# Nanobody designs against ribosomal protein eL22

Target, eukaryotic large ribosomal subunit protein eL22: MTSKTVAKGGSAKTNKKAPQKQKYIIDASSPSRDSIFDSAAFEKFLHDKIKINGRPGQLGDVVTITRSDDHKITITTSTHVFSKRYMKYLTKKFMKKKKIRDWLRVVSTDPHSYEIRYFNISNEAEDDEEE

Starting nanobody, numbered sequentially along the chain: QVQLQESGGGLVQAGGSLRLSCAASGNISGILAIGWYRQAPGKEREFVAGILLGVRLRYADSVKGRFTISRDNAKNTVYLQMNSLKPEDTAVYYCAVMSTTGRYDANLEQYWGQGTQVTVSS

Modelled complex:
């Protein structure tokens, strides 16, 4: 109800074409090599938790999730079904479930990618406000 | 599997200092992180400072420059030196560790001490 209103109340001028494929990469290589981050568990978490039309765990042909040997998680969609920020949200949710959230940052490295990094002494959160 | 004992809490005037200690015992070989959290009345528990993988330090923004975490490897003890204390630092301070459950899985468990009260009077 409110989501329909927001979609219609927003500027319609940006909707010129049908939904497009999306590709997101979450690079967990650094903390995975240290055995802090379990990339296989993260892959399964995404498979189980990503919602399509409000329904989790029903990816079908719409969303494909793969994990590389170097712990990069690639999420590919056939249509535009969620945002980059949704991927950041799910990544933070996984980290909280696994009790590692306080030790790791999710940093945007380009328009379609995140990297999972450690905090430094100076707290890099102020430098990572990309949404 | 891991036992944690905090000490060093108490009542102190604003601008004062306290040093908290957290001694770890039991199955300590699997500890990956150790640090301090705090919980003020009516608030959620929040991260204060910690050491990950023995070398990576993190501080909450609210305590940077005032608090220093350090450790004594020989005693398996972590310290939180708290300087320039403010009334908003009043909380129960908890020591916490993140540890593996075993060598063959990547499951991580979090263990908590019982907490030590820090009260900063204005």
């Amino acid at each position: 109800m409110t989501s329909k209103t927001v979609a219609k109340g927003g500027s319609a001028k940006t909707n010129k074409k049908a939904p497009q494929k999306q590709k997101y990469i979450i690079d967990a290589s650094s903390p995975s090599r240290d055995s802090i981050f379990d990339s296989a568990a993260f892959e399964k978490f995404l498979h189980d938790k990503i919602k399509i039309n409000g329904r989790p765990g029903q990816l079908g042909d719409v969303v494909t999730i793969t994990r590389s040997d170097d712990h990069k998680i690639t999420i590919t969609t056939s249509t535009h079904v969620f945002s980059k920020r949704y991927m950041k949200y799910l990544t933070k949710k996984f980290m909280k479930k696994k009790k590692i959230r306080d030790w790791l940052r999710v940093v945007s490295t380009d328009p379609h990618s995140y990297e999972i990094r450690y905090f430094n002494i100076s707290n890099e959160a102020e430098d990572d406000e990309e949404e | 599997q891991v036992q944690l004992q905090e000490s060093g809490g108490g009542l102190v005037q604003a601008g004062g200092s306290l040093r908290l200690s957290c001694a770890a015992s039991g199955n300590i070989s699997g500890i990956l992180a150790i640090g301090w959290y705090r919980q003020a009345p009516g608030k959620e528990r929040e991260f204060v400072a910690g050491i990950l993988l023995g070398v990576r330090l993190r501080y909450a923004d609210s305590v940077k420059g005032r608090f220093t975490i350090s450790r004594d490897n020989a005693k398996n003890t972590v310290y939180l030196q708290m300087n320039s204390l403010k009334p908003e630092d009043t909380a129960v301070y908890y020591c916490a560790v993140m540890s593996t459950t075993g060598r063959y899985d990547a499951n991580l468990e979090q263990y908590w001490g019982q907490g030590t009260q820090v009260t900063v009077s204005s």

All structures and binding effects described here were computed, not measured.

Design 1. The outcome of T100R+A106L was a predicted gain in binding. In CDR3, T100 had made no stable contact, whereas the longer arginine hydrogen-bonded to the backbone of target S35. L106 rested against target D38, as alanine had. Either mutation could have helped, and this design became the current lead.

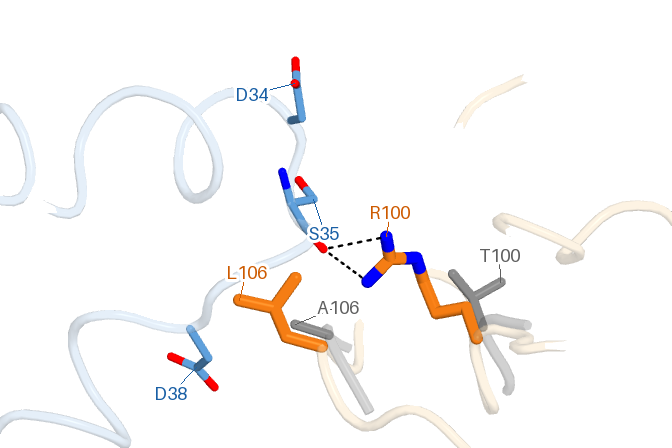
A106L and T100R near target D34, S35 and D38, with old side chains gray, new ones orange and target residues blue. Throughout, dashed lines are the polar contacts of just the one model drawn; some don't hold up in repeat predictions, and the text doesn't count them.

Design 2. With A33L+L52Y+L53K+L57F, the binder's predicted hold was about unchanged. In a shifted pose, L33 reached target I36, Y52 hydrogen-bonded to the backbone of target W103 and F119, and F57 grazed the target. These gains may have been offset: K53 lost target D34 and I36, M98 traded target I100 and W103 for K99, and R100 lost its hydrogen bond. The lead stayed.

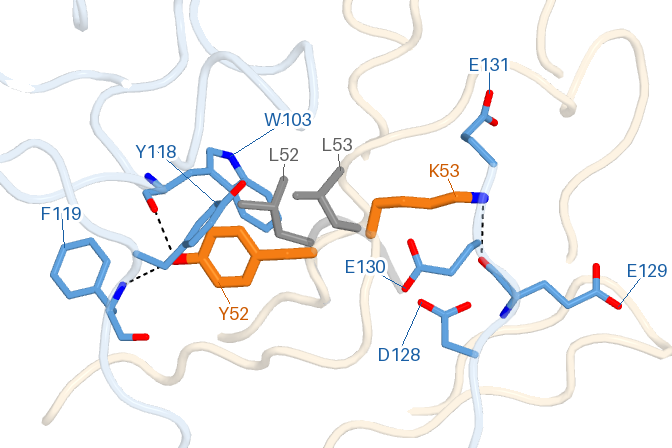
L52Y and L53K with target W103, Y118 and F119, the old binder overlaid on the new pose.

Design 3. The modelled interaction between the target and the G50L+I51L+R100K+L108V variant suffered badly. In the current lead, G50 and I51 of CDR2 brushed target W103, and L108 lay loosely by target I36 and I100. Leucine in place of glycine may have crowded the tryptophan, but the variant had no reliable pose to show this.

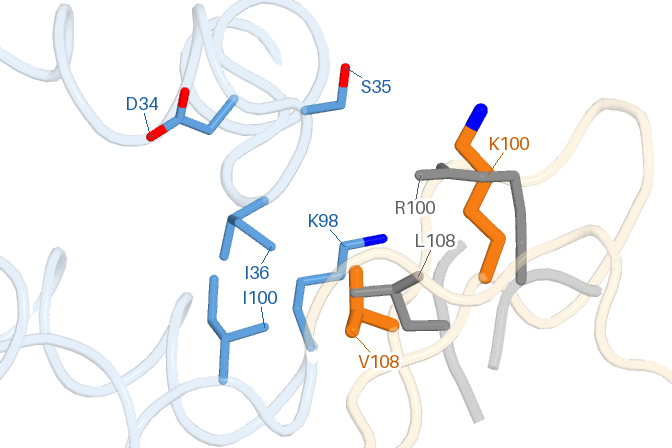
L108V and R100K with target S35, I36, K98 and I100.

Design 4. Carrying G50D+L52V+R58K+R100K, the binder was predicted to attach far less firmly, and its placement was uncertain. L52 had packed against target W103 and Y118, while R58 and R100 had hydrogen-bonded to the target backbone at D102 and S35. Shorter side chains might have missed these partners, and a charge beside the tryptophan could have been costly.

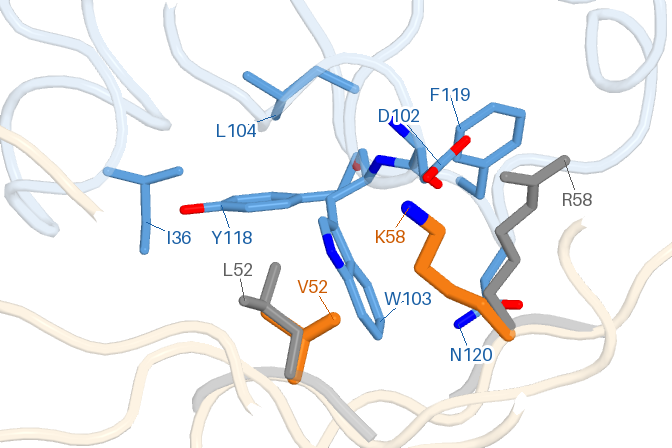
R58K and L52V with target D102, W103, Y118 and F119, the variant overlaid on the earlier pose.

Design 5. The short version for G50A+L52I+L57Q+L106V: likely much worse binding. The mutations altered residues beside target W103, Y118 and D38, as well as binder L57, which had no lasting contact. Most were chemically mild, and without a dependable pose the contacts could not explain the loss.

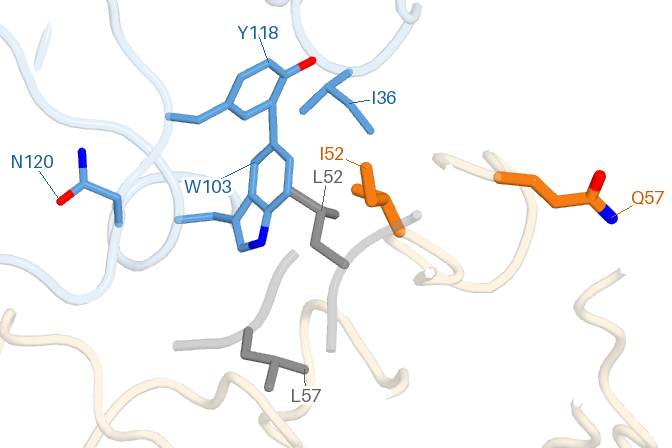
L52I and L57Q with target I36, W103, Y118 and N120.

Design 6. The outcome of I51L+L52G+L57I+R100E was a large predicted loss of binding. Glycine removed the side chain that had covered target W103 and Y118, and glutamate could not donate arginine's hydrogen bond to target S35. Both were plausible causes, though no trustworthy complex emerged.

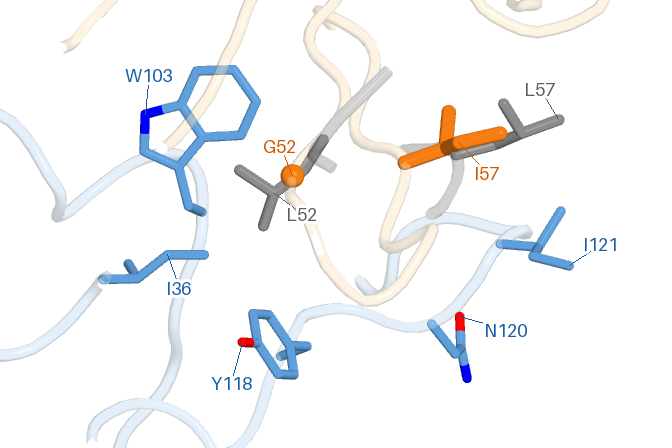
L52G and L57I with target I36, W103, Y118 and I121.

Design 7. With R56T+R58I, the binder's modelled hold loosened sharply, leaving no convincing pose. In CDR2, R56 had lain against target Y118, while R58 had packed against target D102 and F119 and hydrogen-bonded to the D102 backbone. At least one arginine apparently supplied reach or bonding that its short, branched replacement lacked.

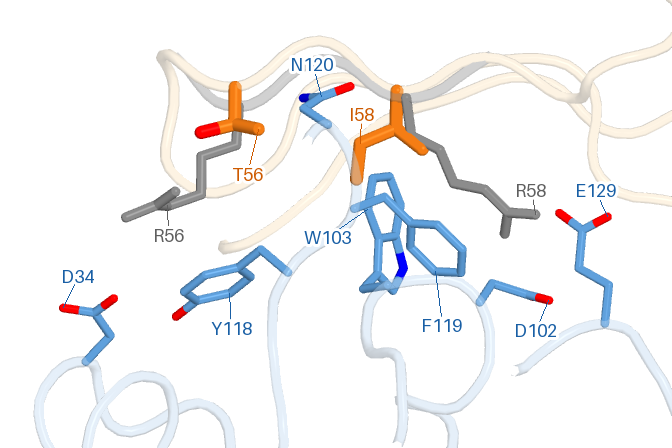
R58I and R56T with target D102, Y118 and F119, the variant overlaid on the earlier pose.

Design 8. The predicted interaction between the target and the I51V+L52K variant suffered greatly. Valine trimmed a residue that only skimmed target W103, while lysine put a charge where leucine had met the rings of target W103 and Y118. The charge seemed the likelier cause, but the binder could not be placed reliably.

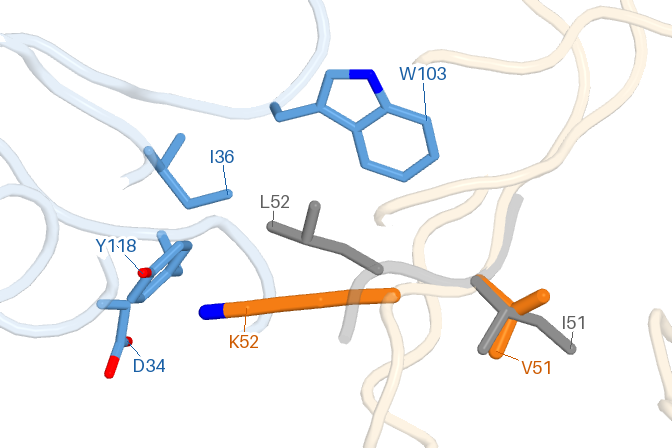
L52K and I51V with target I36, W103 and Y118, the variant overlaid on the earlier pose.

Design 9. Carrying M98L+R100L+T101V+R103P, the binder was expected to attach about as firmly as the current lead, which was kept. In CDR3, residue 98 moved from target I100 and W103 to K99, and residues 101 and 103 still had no stable contacts. L100 gave up the hydrogen bond to target S35, suggesting that this bond was dispensable.

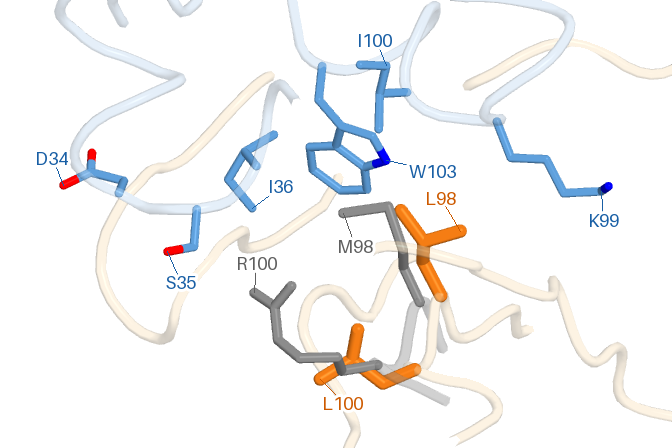
M98L and R100L with target S35, K99, I100 and W103.

Design 10. The short version for L53K+L106P: likely far worse binding. K53 stayed against target D34 but lost the hydrophobic contact with I36, and P106 lost target D38. L53K had been tolerated in design 2, so proline's constraint on CDR3 was a possible cause, although that earlier design had other mutations and a different pose.

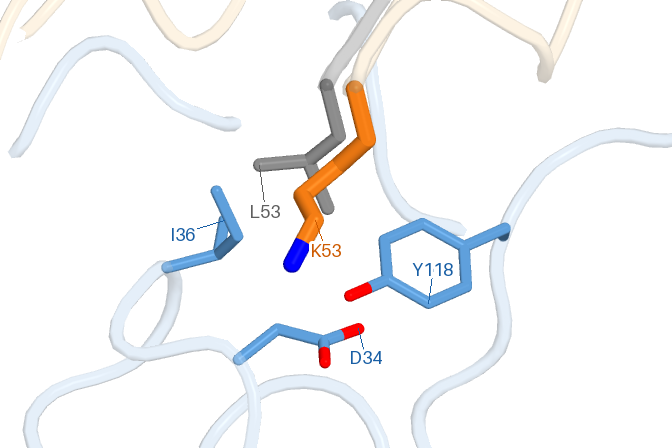
L53K with target D34, I36 and Y118.

Design 11. The outcome of L32S+I34Y+L57G+L106I was a steep loss of computed binding. In CDR1, the small, polar S32 only grazed target I36, where leucine had packed. Y34 and G57 made marginal contacts, while I106 added target S35 and R56 added target I121. Uncovering I36, or disturbing the binder's own loops, may have outweighed those additions.

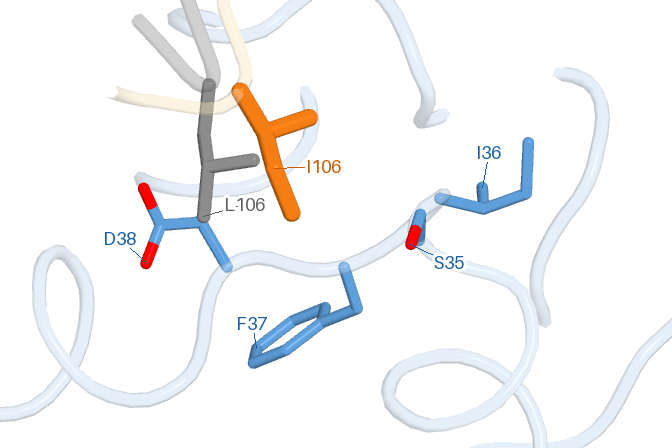
L106I with target S35, I36, F37 and D38.

Design 12. With L52I+M98L, the binder's predicted hold tightened. I52 kept target W103 and Y118 and also reached I36, whereas L98 touched target I100 and W103 more lightly than methionine had. Wider hydrophobic contact at 52 may have helped, though neither mutation was tested alone. This became the current lead, and suggested that L52I by itself did not explain design 5.

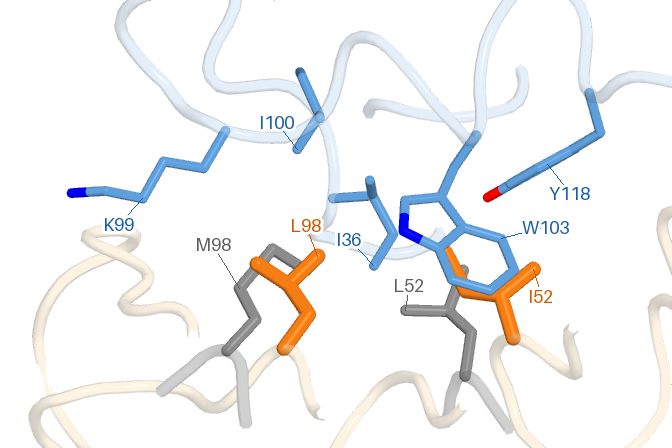
L52I and M98L with target I36, I100, W103 and Y118.

Design 13. The computed interaction between the target and the G50T+I51R variant suffered severely. Both positions had lightly touched target W103, and both received larger, more polar side chains. No credible pose remained, as in every earlier design that mutated either position, hinting that this stretch supported the shape of CDR2.

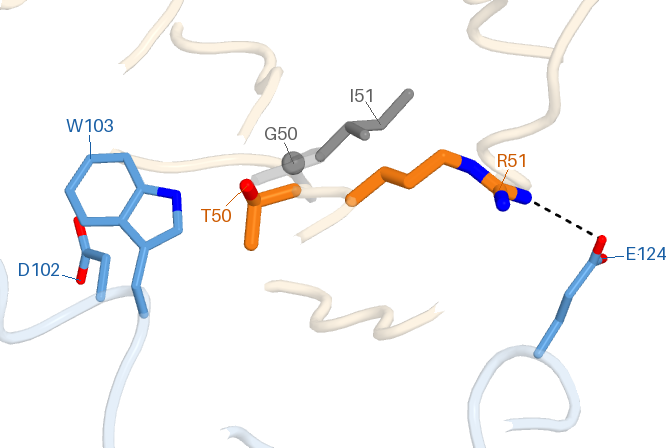
G50T and I51R with target D102, W103 and E124.

Design 14. Carrying L32V+I52L+G102S+L108F, the binder was predicted to attach more firmly. The broad ring of F108 packed against target I36 and I100, which leucine had only brushed, and plausibly contributed. V32 kept target I36, the restored L52 let it go, and S102 made no stable contact. Elsewhere, R56 gained a salt bridge to target D34 and N107 a hydrogen bond to target K98, while R100 lost its bond to target S35. This design became the current lead.

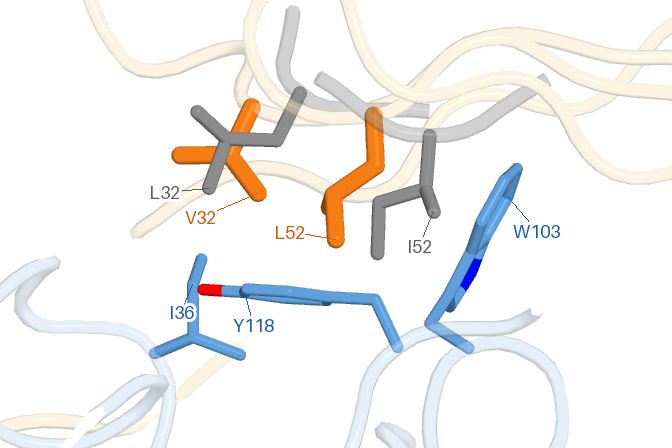
I52L and L32V with target I36, W103 and Y118.

Design 15. The short version for I34F+L98S: likely worse binding. In the current lead, L98 lay against target K99, a contact that the short serine lost. Binder F34 only skimmed target W103, as isoleucine had, and V32 came away from target I36. Reduced nonpolar packing probably accounted for the decline.

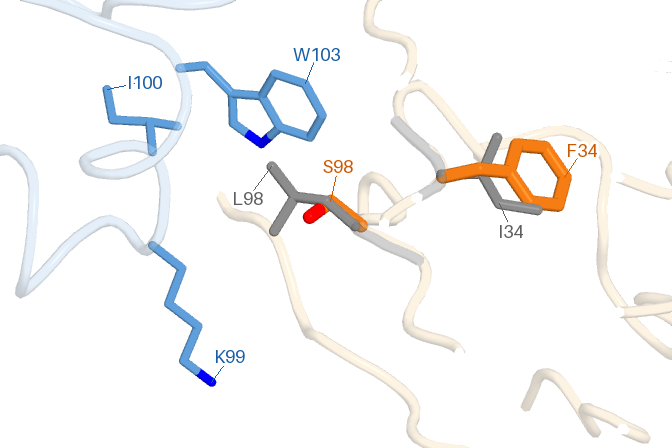
L98S and I34F with target K99, I100 and W103.

Design 16. The outcome of I34D+L53R+R56S+L98Y was a heavy predicted loss of binding. Y98 hydrogen-bonded to the backbone of target K98 and K99 and packed against K99, I100 and W103. However, R53 lost target D34 and I36, S56 could not keep the salt bridge, and V32 left target I36. A charge at binder position 34, probably facing inward, may have compounded these losses.

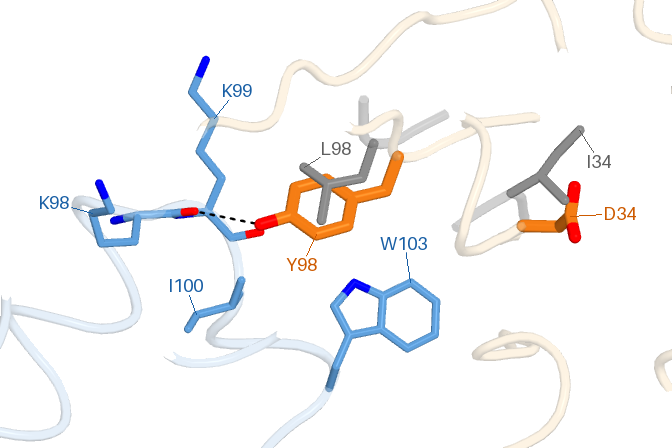
L98Y and I34D with target K98, K99, I100 and W103.

Design 17. With V32L+L52I+R58Q+L106R, the binder's predicted hold loosened greatly. L32 and I52, both present in an earlier lead, preserved the contacts at their positions. Q58 left target D102 and bonded to the backbone of target W103 instead, R106 lost target F37, and R56 lost its salt bridge. A new backbone hydrogen bond from Y59 to target N120 apparently did not compensate.

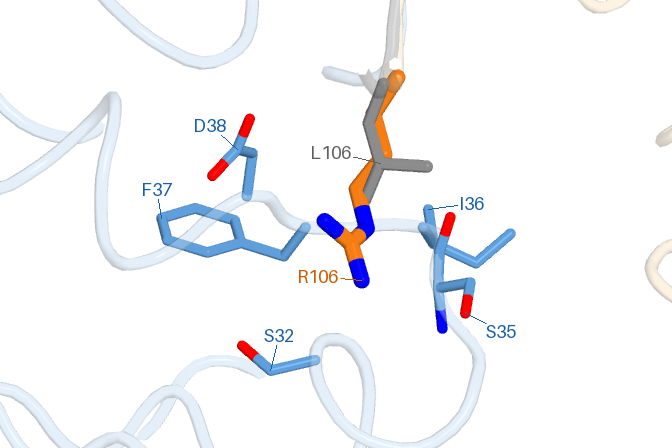
L106R with target S35, I36, F37 and D38.

Design 14 was the best overall, with a confidently modelled interface and far better predicted binding than the starting nanobody. Its net mutations were L32V+M98L+T100R+G102S+A106L+L108F.

Final sequence: QVQLQESGGGLVQAGGSLRLSCAASGNISGIVAIGWYRQAPGKEREFVAGILLGVRLRYADSVKGRFTISRDNAKNTVYLQMNSLKPEDTAVYYCAVLSRTSRYDLNFEQYWGQGTQVTVSS

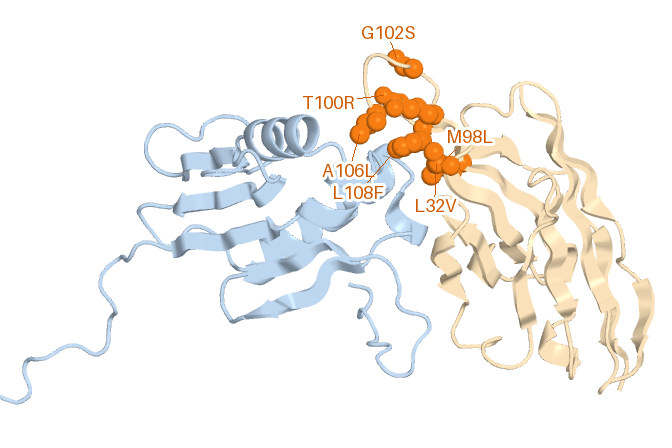
The final complex, with the target pale blue, the binder pale orange and side chains that differ from the start as orange spheres.

The predictions favored a binder that covered target I36, I100, W103 and Y118 with hydrophobic side chains. On the binder, that meant valine or leucine at 32, leucine or isoleucine at 52, leucine at 53 and phenylalanine at 108, with A33 and F47 against the tryptophan. L98 met target K99, and L106 lay along target S35, F37 and D38.

Polar contacts completed the favored interface: binder R56 paired with target D34, Y37 and R58 with target D102, N107 with target K98, and E109 with target K99. Keeping the arginines at 56 and 58 looked more important than keeping the hydrogen bond from binder R100.

The predictions argued against replacing binder G50 or I51, and against glycine or lysine at 52, serine at 32 or 98, aromatic or acidic residues at 34, and proline at 106. Positive charge at 53 was neutral at best. These mutations always came with others, so each warning remained an inference.